Q: Here is a site with two chemical moods. One stretch of the target mixes greasy strand residues with a cluster of arginines; another sets a tryptophan beside a helix that carries both charges. How can one small protein satisfy both? The target is glutaminase, and the chain shown may be only one domain of it.
Target sequence: MTTASAQLTQAVNDLRGAPKEGLGEQRDSRWRGRRIVRVGEAWHLGVLLLTETHALATAEVLRAADPGRRGYTAESARERAERRAEALRGGFDEGDVVHVGWSVIDVDAVDAGGSSGPLALVDGVPSVRWSTAGGFMPLEAYLRERVPLLRDSSSG
Starting binder, a minibinder: HKLPKSPKFQQRVAAFRREFKFLYKRFKELVRERGIDLDPRRNPEEFERQLKELFREDFPAGEFFSEEDFEYLFKRLLRRAVAAE

Structure prediction before any mutation:
């Protein structure tokens, strides 16, 4: 049985050259205000984000965008516009897809029988909860489906 | 309907298309495995509604597109997927 660690390492190798999305971290500063600072980039595979060295669980996704001059009447719309502007202030470009609030998956813990983020062993098989409604599927199958979709789009 | 043509927008469309391809396959398998009587040709409105609900659960479409652009792209991709079968 191939470990989750080995499967994810192989996925990273297969994804070199494929398009990545931005990784941001929320920063609050008295002098510079709130920003979502660009700290890296990752390959986005549904519930997973992969970097050269880490597997991350997705959380909030936003588009870096200037709110423009349009006034927002709803509080949720104003809040979303501010979040998008925070990403611009943090070094992202207009239109970038940005992930925030992501967390590092402890893949070794999963391979030892625990769980971390969307990953766990199900009947001894490394598995991913790919959807709240859909439940778990084998991680190997998940990667086999997702990795070529991302890699092939970069060639096409 | 007219879509933006910027490179960043096209990158977001590509990400959306990839997610759609994955979820369409998974949704059809779920429907089959659970014995649900739901077919995109016999029940097009209900099929679309449920697939869209699953899609919005796992893909933050509002950050990628306006609601109008999302609806256009989703329907176009769904029509193509059904026709290819």
């Amino acid at each position: 049985m191939t470990t989750a660690s080995a499967q994810l390492t192989q996925a990273v190798n297969d994804l070199r050259g494929a398009p990545k999305e931005g990784l941001g971290e929320q920063r609050d500063s008295r002098w510079r205000g709130r920003r979502i600072v660009r700290v890296g980039e990752a390959w986005h595979l549904g519930v997973l984000l992969l970097t050269e060295t880490h597997a991350l669980a997705t959380a909030e996704v936003l588009r870096a965008a200037d709110p423009g001059r349009r006034g927002y009447t709803a509080e949720s719309a104003r809040e979303r516009a501010e979040r998008r502007a925070e990403a611009l202030r943090g070094g992202f470009d207009e239109g970038d897809v940005v992930h925030v609030g992501w967390s590092v998956i402890d893949v070794d813990a999963v391979d030892a029988g625990g769980s971390s983020g969307p990953l766990a062993l199900v009947d001894g098989v490394p598995s991913v909860r790919w959807s709240t409604a859909g439940g778990f599927m084998p991680l190997e199958a998940y990667l086999r489906e997702r990795v070529p979709l991302l890699r092939d789009s970069s060639s096409g | 309907h007219k879509l933006p043509k910027s490179p960043k927008f096209q990158q977001r469309v590509a990400a959306f298309r990839r997610e759609f391809k994955f979820l369409y396959k998974r949704f059809k398998e779920l429907v089959r495995e659970r014995g649900i009587d739901l077919d995109p040709r016999r029940n097009p409105e209900e099929f679309e509604r449920q697939l869209k609900e699953l899609f919005r659960e796992d893909f933050p479409a509002g950050e990628f597109f306006s609601e109008e652009d999302f609806e256009y792209l989703f329907k176009r991709l769904l029509r193509r997927a059904v026709a290819a079968e």

A: By matching each patch in kind. A caution first: the structures here are modelled and every effect on binding is computed from them, so nothing below is a measurement. In the starting model, the binder's first helix lies across the target's Trp130 and the helix holding Tyr142, Glu145, Arg146 and Leu149. Binder Glu19 forms a salt bridge with target Arg146, and binder Phe22 sits against Tyr142, Glu145 and Arg146. Near the helix's start, binder Lys8 pairs with target Asp96. A binder loop, Gly62 to Phe64, meets the strand residues Val61, Leu62 and Arg63, with target Arg80 and Arg84 close by. This starting design is the first reference.

Q: Begin with the first helix. In what direction, if any, would p.Glu19Arg move binding to the target?

A: Downward, and by a large margin, in the prediction; the reference stays. Glu19 pairs with target Arg146. The model finds no reliable placement for Arg19, so its new contacts can't be read. A likely reason is charge: arginine would face arginine where opposite charges had met.

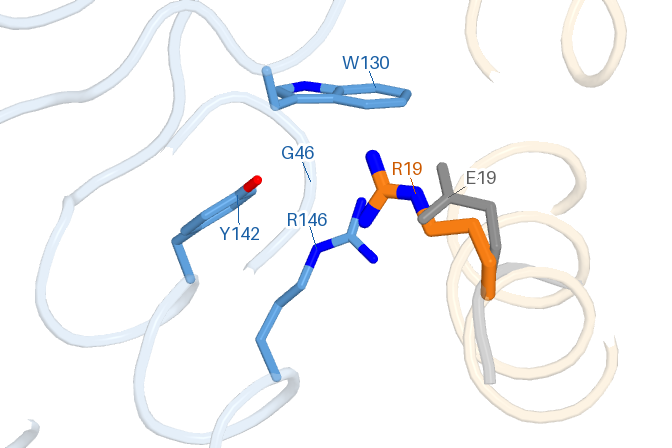
p.Glu19Arg laid onto the earlier design's pose, with the old side chain in gray, the new one in orange and the target's Gly46, Trp130, Tyr142 and Arg146 in blue. The close-ups each come from a single predicted structure, whose polar contacts are dashed; the text counts only contacts that most of the models share.

Q: Next, a pair of neighbours on that helix. Before I put p.Lys21Thr with p.Phe22Tyr on the order sheet, tell me: does it hurt binding to the target?

A: Yes, predicted binding suffers, and the reference is kept. Yet the contacts hardly move: position 21 still touches target Leu149, and position 22 still rests on Tyr142, Glu145 and Arg146. The contacts therefore don't explain the loss, and the pair can't say which edit is responsible.

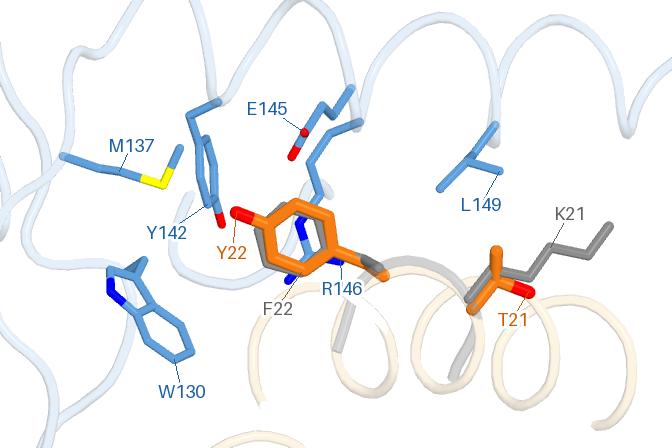
p.Lys21Thr and p.Phe22Tyr beside the target's Trp130, Met137, Tyr142, Glu145, Arg146 and Leu149.

Q: Ala15, also on the first helix, only grazes target Glu21. Does the p.Ala15Tyr variant outperform the running best at binding?

A: No, it is predicted to underperform, so the reference doesn't change. Tyr15 reaches target His44, and binder Arg18 gains a salt bridge with target Glu21. In exchange, binder Leu30 loses its contact with Gly134, and the backbone of binder Gly62 loses its hydrogen bond to Arg84. Perhaps the much larger side chain disturbs a fit that suits a small one.

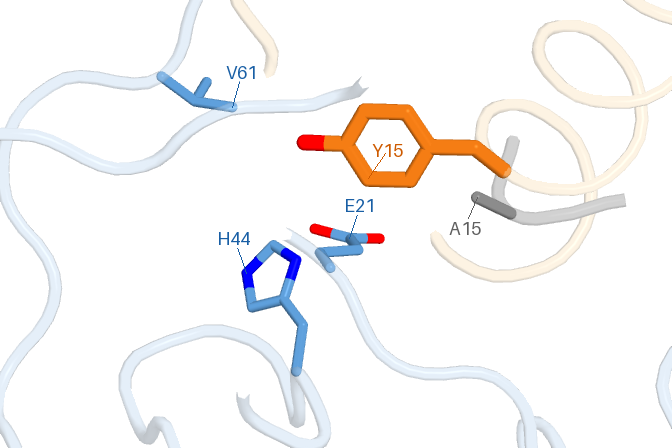
p.Ala15Tyr near the target's Glu21, His44 and Val61.

Q: Now one edit on the helix and one in the loop. Will p.Glu19Leu with p.Glu63Trp let the binder engage the target more strongly?

A: No, far less strongly, according to the prediction; the reference holds. Before the edits, Glu19 pairs with target Arg146 and Glu63 with target Arg84. Leu19 merely grazes Arg146 and Leu149, while Trp63 rests on Val61 and Leu62. The whole binder shifts, and Lys8 loses its salt bridge with target Asp96. Losing two negative charges that face arginines probably matters, though the edits' shares can't be separated.

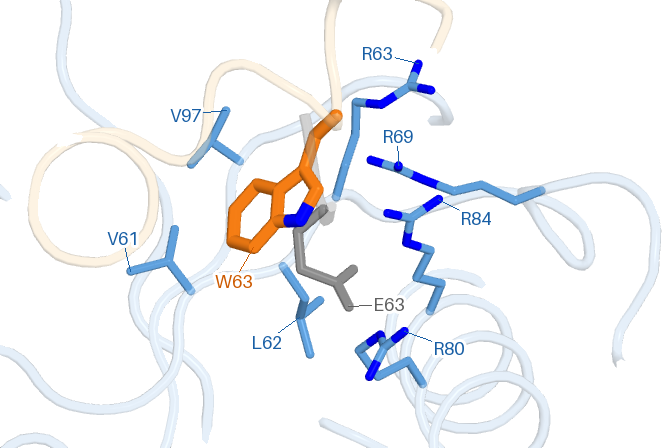
p.Glu63Trp in the binder's loop, with the target's Val61, Leu62, Arg63, Arg69, Arg80, Arg84 and Val97.

Q: Staying in that loop, how would p.Gly62Gln with p.Glu63Val change the binder's engagement with the target?

A: It weakens engagement, the model predicts, and the reference stays put. The backbone of Gly62 had bonded to target Arg84; Gln62 only brushes that residue. Val63 touches Val61, Leu62 and Arg63 but gives up Glu63's salt bridge with Arg84. Valine has no charge to offer an arginine, a plausible reason for the loss, although Gln62 may share in it.

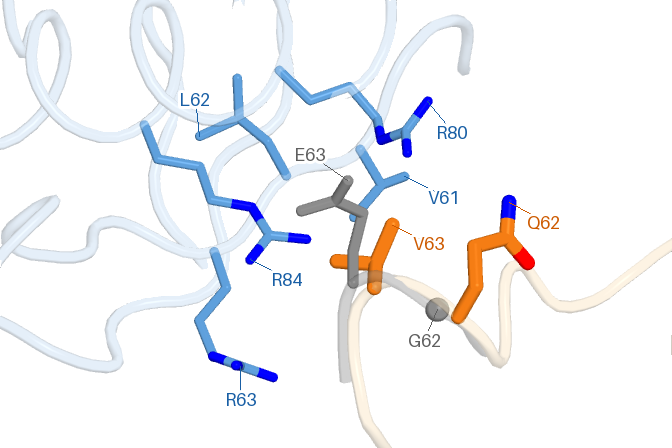
p.Gly62Gln and p.Glu63Val alongside the target's Val61, Leu62, Arg63, Arg80 and Arg84.

Q: Another pair: p.Gly62Glu in the loop and p.Arg80Glu on the binder's third helix. That is the binder's own Arg80, not the target's. In what direction, if any, would they move binding to the target?

A: Upward, by prediction, and this variant becomes the reference. Glu62 lies close to target Arg84 without a firm contact, and the earlier backbone hydrogen bond is gone. Binder position 80 has no steady contact before or after. Binder Glu63 now also touches target Arg63. Added negative charge near an arginine-rich surface could help at a distance, but that is an inference, and the pair doesn't reveal which edit counts.

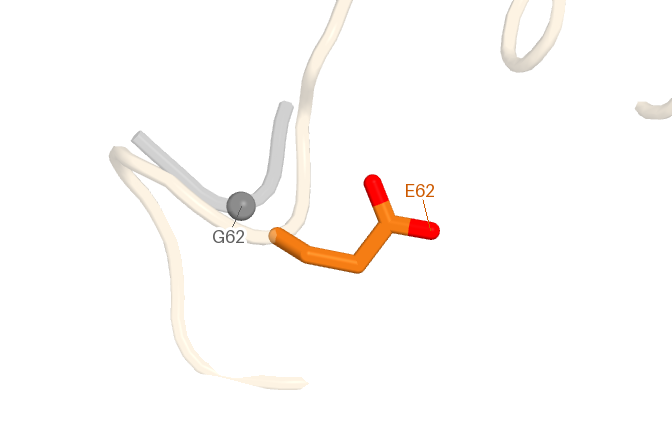
p.Gly62Glu in the binder's loop, with no target residue close enough to be drawn.

Q: Near the start of the first helix, Lys8 meets target Gly95 and Asp96, while Arg12 lies against target Arg63. Before I put p.Lys8Arg with p.Arg12Ile on the order sheet, tell me: does it hurt binding to the target?

A: No, it's predicted to be essentially neutral, so it isn't carried forward. Arg8 keeps Gly95 and pairs with both Asp93 and Asp96. Ile12 leaves Arg63 and just grazes Val97. The stronger acid pairing at position 8 may offset what position 12 gives up, but the round can't test that.

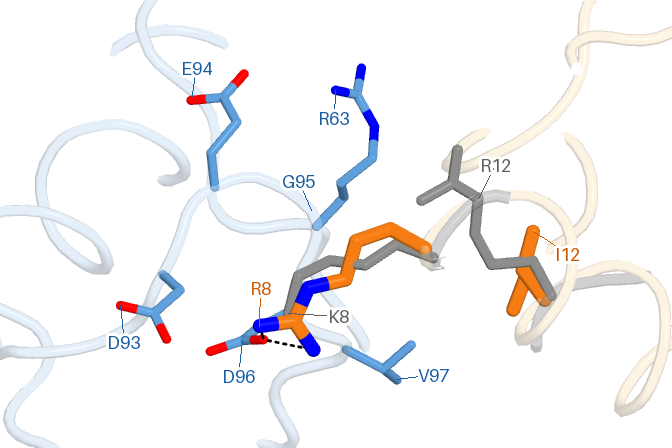
p.Lys8Arg and p.Arg12Ile with the target's Arg63, Asp93, Glu94, Gly95, Asp96 and Val97.

Q: Does the variant with p.Leu30Gln, on the first helix, and p.Phe64Leu, in the loop, outperform the running best at binding?

A: Yes, it is predicted to outperform, and it becomes the new reference. Leu30 had touched target Gly134; Gln30 rests on Trp130. Leu64 keeps all of Phe64's neighbours: Val61, Leu62, Arg63 and Val97. Binder Glu63 loses some contacts nearby, so the contacts give no clear reason for the gain. They do suggest that a nonpolar side chain without a ring can cover this strand patch. Credit belongs to the pair.

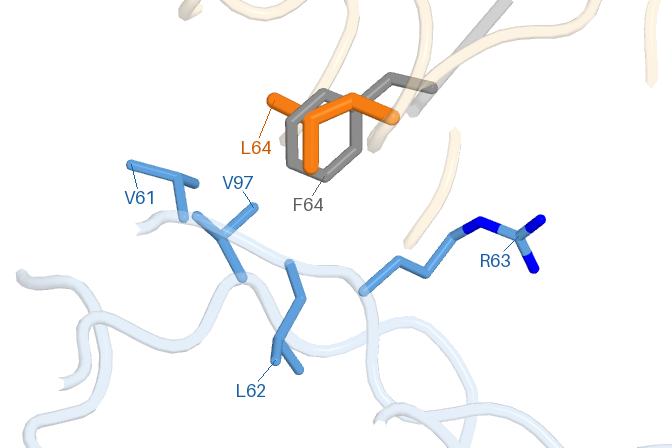
p.Phe64Leu against the target's Val61, Leu62, Arg63 and Val97.

Q: Will p.Glu19Asp with p.Leu64Glu let the binder engage the target more strongly?

A: No, much less strongly in the prediction, and the reference remains. Asp19 keeps the salt bridge with target Arg146. Glu64 forms salt bridges with Arg63, Arg80 and Arg84, but gives up Leu64's contacts with Val61, Leu62 and Val97. New charge pairs evidently don't rescue this variant; one likely cost is putting a charged group where a greasy one covered greasy neighbours. Asp19's share stays unknown.

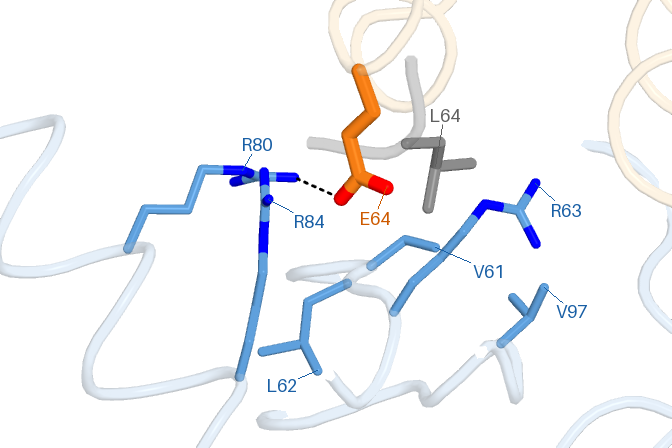
p.Leu64Glu among the target's Val61, Leu62, Arg63, Arg80, Arg84 and Val97.

Q: Phe22 now touches target Trp130 as well as Tyr142, Glu145 and Arg146. How would p.Phe22Tyr, on its own this time, change the binder's engagement with the target?

A: It weakens engagement severely, the model predicts; the reference is unchanged. Tyr22 keeps every one of those neighbours, but contacts around it drop out: Leu23 with Trp130, Lys25 with Glu145, and Asp58 with Ser131. Tyrosine is phenylalanine plus a polar hydroxyl, so this spot probably has no good place for that group. The result also makes p.Phe22Tyr a credible contributor to the earlier loss alongside p.Lys21Thr.

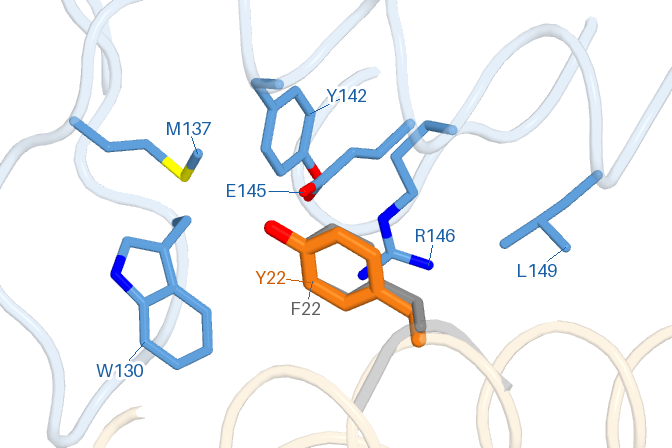
p.Phe22Tyr facing the target's Trp130, Met137, Tyr142, Glu145, Arg146 and Leu149.

Q: Asp58, on the second helix, hydrogen-bonds with target Ser131. In what direction, if any, would p.Asp58Asn move binding to the target?

A: Upward, in the prediction, and the edit is carried into the reference. Asn58 keeps both the hydrogen bond and the close contact with Ser131. Elsewhere, binder Glu62 gains a salt bridge with target Arg80. Serine is polar but uncharged, so a neutral partner may suit it better than a charged one. As the only edit, p.Asp58Asn gets the credit.

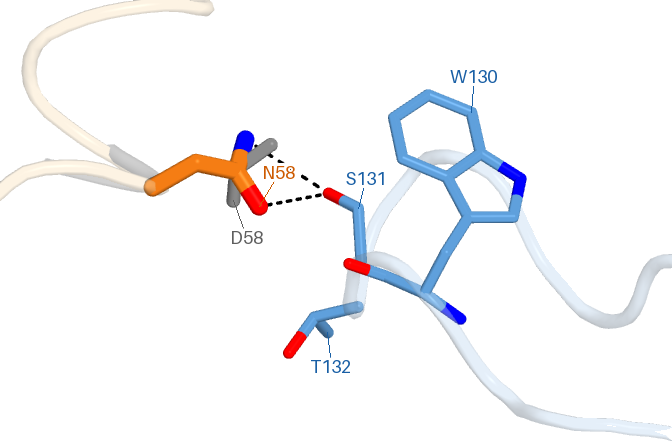
p.Asp58Asn beside the target's Trp130, Ser131 and Thr132.

Q: Back on the first helix, Arg26 touches Trp130 and Met137 and pairs with target Glu145, while Gln30 rests on Trp130. Before I put p.Arg26Gln with p.Gln30Met on the order sheet, tell me: does it hurt binding to the target?

A: No, the prediction is essentially neutral, and the reference stays. Gln26 keeps Trp130 but loses Met137 and the salt bridge with Glu145. Met30 still rests on Trp130. Methionine's nonpolar side chain might compensate for the lost charge pair, but the contacts don't settle it.

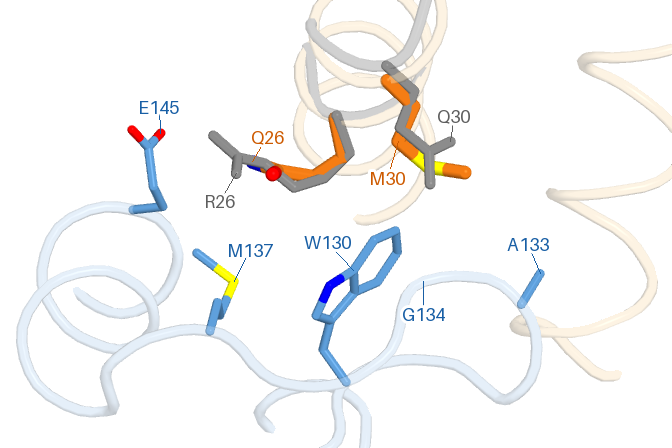
p.Arg26Gln and p.Gln30Met around the target's Trp130, Ala133, Gly134, Met137 and Glu145.

Q: Ala14 has no steady partner on the target. Does the p.Ala14Gln variant outperform the running best at binding?

A: No, the two are predicted to perform alike, so the reference is kept. Gln14 barely reaches target Ser153, and binder Leu64 loses its contact with Leu62. A longer polar side chain that finds no firm partner has little to add, which fits the flat result.

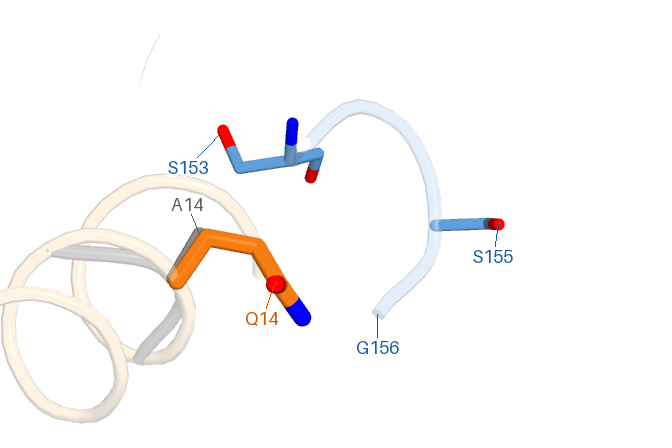
p.Ala14Gln near the target's Ser153, Ser155 and Gly156.

Q: Will p.Glu19Val with p.Arg26Tyr let the binder engage the target more strongly?

A: No, far less strongly, the model predicts, and the reference stands. The model can't settle on a placement, so no new contacts can be read at either position. Both edits remove a charge that had an opposite partner: Glu19 with target Arg146, Arg26 with target Glu145. That probably contributes, but the split between them is unknown.

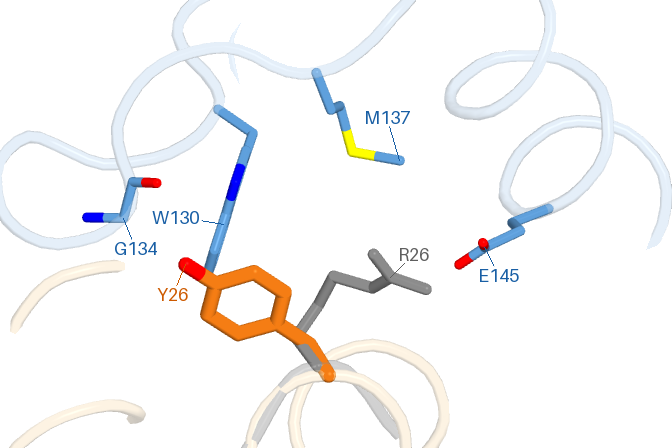
p.Arg26Tyr laid onto the earlier design's pose, with the target's Trp130, Gly134, Met137 and Glu145.

Q: How would p.Asn58Asp, which restores the earlier residue, together with p.Glu63Phe change the binder's engagement with the target?

A: It weakens engagement heavily, by prediction, and the reference doesn't move. Asp58 keeps its contacts with Ser131. Phe63 touches Val61, Leu62 and Arg80, but Glu63's salt bridge with target Arg80 disappears, as does the one from binder Glu62. Replacing a negative charge with a neutral ring beside arginines is a plausible cause, with p.Asn58Asp perhaps adding to it.

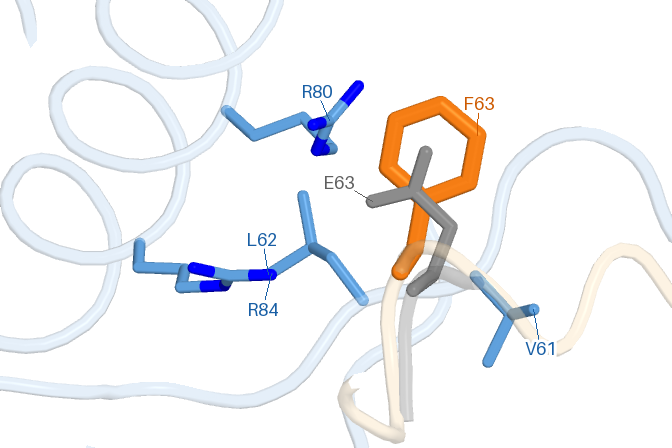
p.Glu63Phe with the target's Val61, Leu62, Arg80 and Arg84.

Q: Two edge positions now: Arg17 grazes target Gly156, and Glu57 grazes Ser131, Thr132 and Ala133. In what direction, if any, would p.Arg17Gln with p.Glu57Asp move binding to the target?

A: No direction; predicted binding stays put, and so does the reference. Gln17 has no steady contact, and Asp57 only brushes Thr132. Binder Leu64 also loses its touch on Leu62. Since both original side chains were barely engaged, there was probably little to lose.

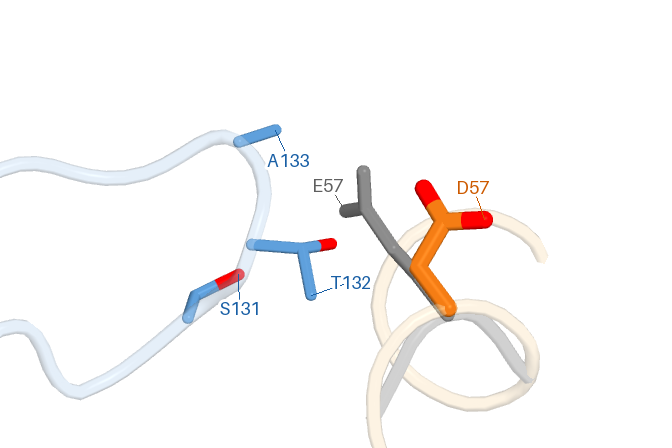
p.Glu57Asp near the target's Ser131, Thr132 and Ala133.

Q: Before I put p.Ala14Arg with p.Gln30Tyr on the order sheet, tell me: does it hurt binding to the target?

A: No, it's predicted to be essentially neutral; the reference is retained. Arg14 finds no steady partner, just as Ala14 had none. Tyr30 loses Gln30's contact with Trp130, which makes the flat result a little surprising. The contacts don't explain it, though position 30 may simply carry little weight.

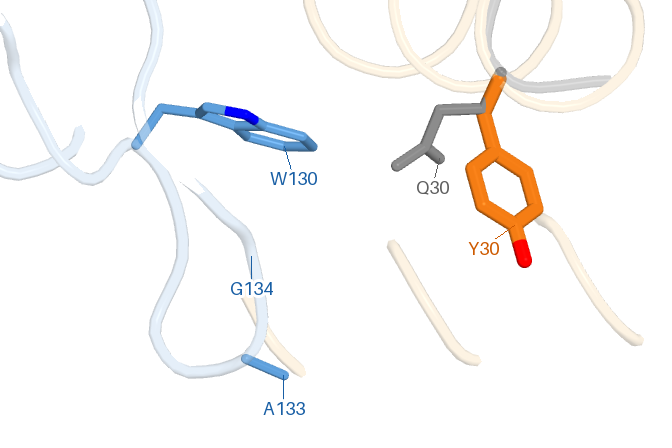
p.Gln30Tyr near the target's Trp130, Ala133 and Gly134.

Q: Does the variant with p.Arg17Lys and p.Lys25Arg, both on the first helix, outperform the running best at binding?

A: No, they are predicted to perform alike, and the reference stays as it is. Lys17 has no steady contact. Arg25 only grazes target Glu145, where Lys25 had formed a salt bridge. Both edits preserve positive charge, which may be enough here.

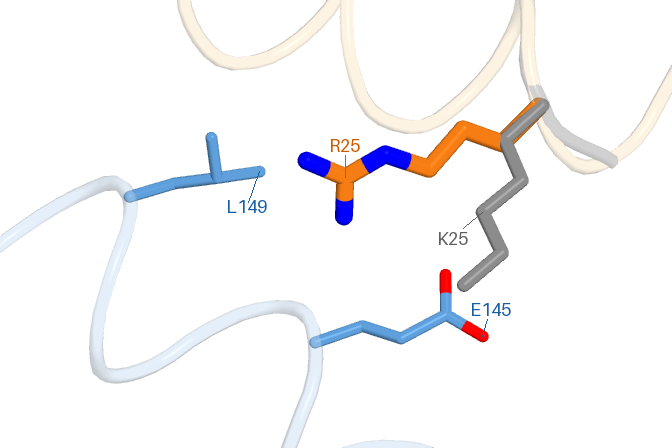
p.Lys25Arg beside the target's Glu145 and Leu149.

Q: Which design stands as the overall best, then?

A: The reference reached with p.Asp58Asn. Against the start it carries p.Gly62Glu, p.Arg80Glu, p.Leu30Gln, p.Phe64Leu and p.Asp58Asn, and it is predicted to bind far better than the starting design. Whether it binds in reality is unknown.
Best design: HKLPKSPKFQQRVAAFRREFKFLYKRFKEQVRERGIDLDPRRNPEEFERQLKELFRENFPAEELFSEEDFEYLFKRLLREAVAAE

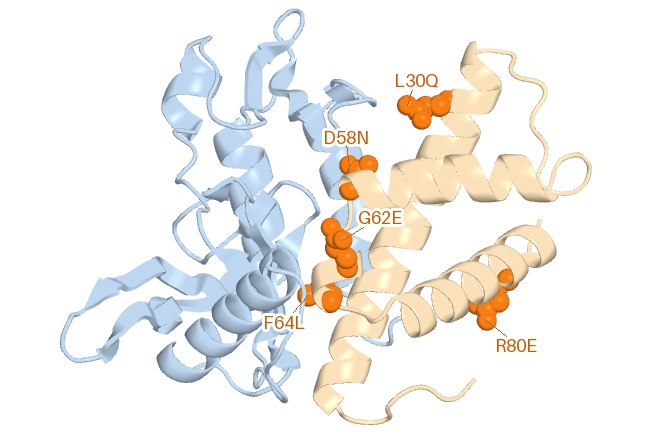
The whole final complex, with the target in pale blue, the binder in pale orange and the side chains that differ from the start as orange spheres.

Q: So what does this target want from a binder?

A: The predictions favor matching charge to charge and grease to grease. Opposite target Arg146, they favor Glu19: arginine alone is heavily penalized, and leucine and valine also fall far behind, though each came with a second edit. Aspartate kept the salt bridge, but its own effect is hidden by p.Leu64Glu. At position 22, they favor a purely nonpolar ring, since tyrosine alone costs a great deal.

In the loop, they favor acids facing target Arg80 and Arg84. Glu63 looks worth keeping, because tryptophan, valine and phenylalanine all accompany losses, always in pairs. Glu62 arrives with a gain shared with p.Arg80Glu. Position 64 seems to want a nonpolar side chain over Val61, Leu62 and Val97; leucine serves, while glutamate appears in a heavy loss shared with p.Glu19Asp. Beside Ser131, neutral Asn58 is favored over aspartate.

Ala15 is better left small. Positions 14, 17, 25, 26, 30 and 57 look more forgiving, as do 8 and 12 when changed together, but most of that evidence comes from pairs, and Arg26 also appears in one heavy loss. Above all, avoid placing positive charge against Arg146, a hydroxyl at position 22, or neutral bulk where Glu63 meets the arginines. And don't judge an edit by its contacts alone: Tyr22 keeps its neighbours and is still predicted to bind far worse.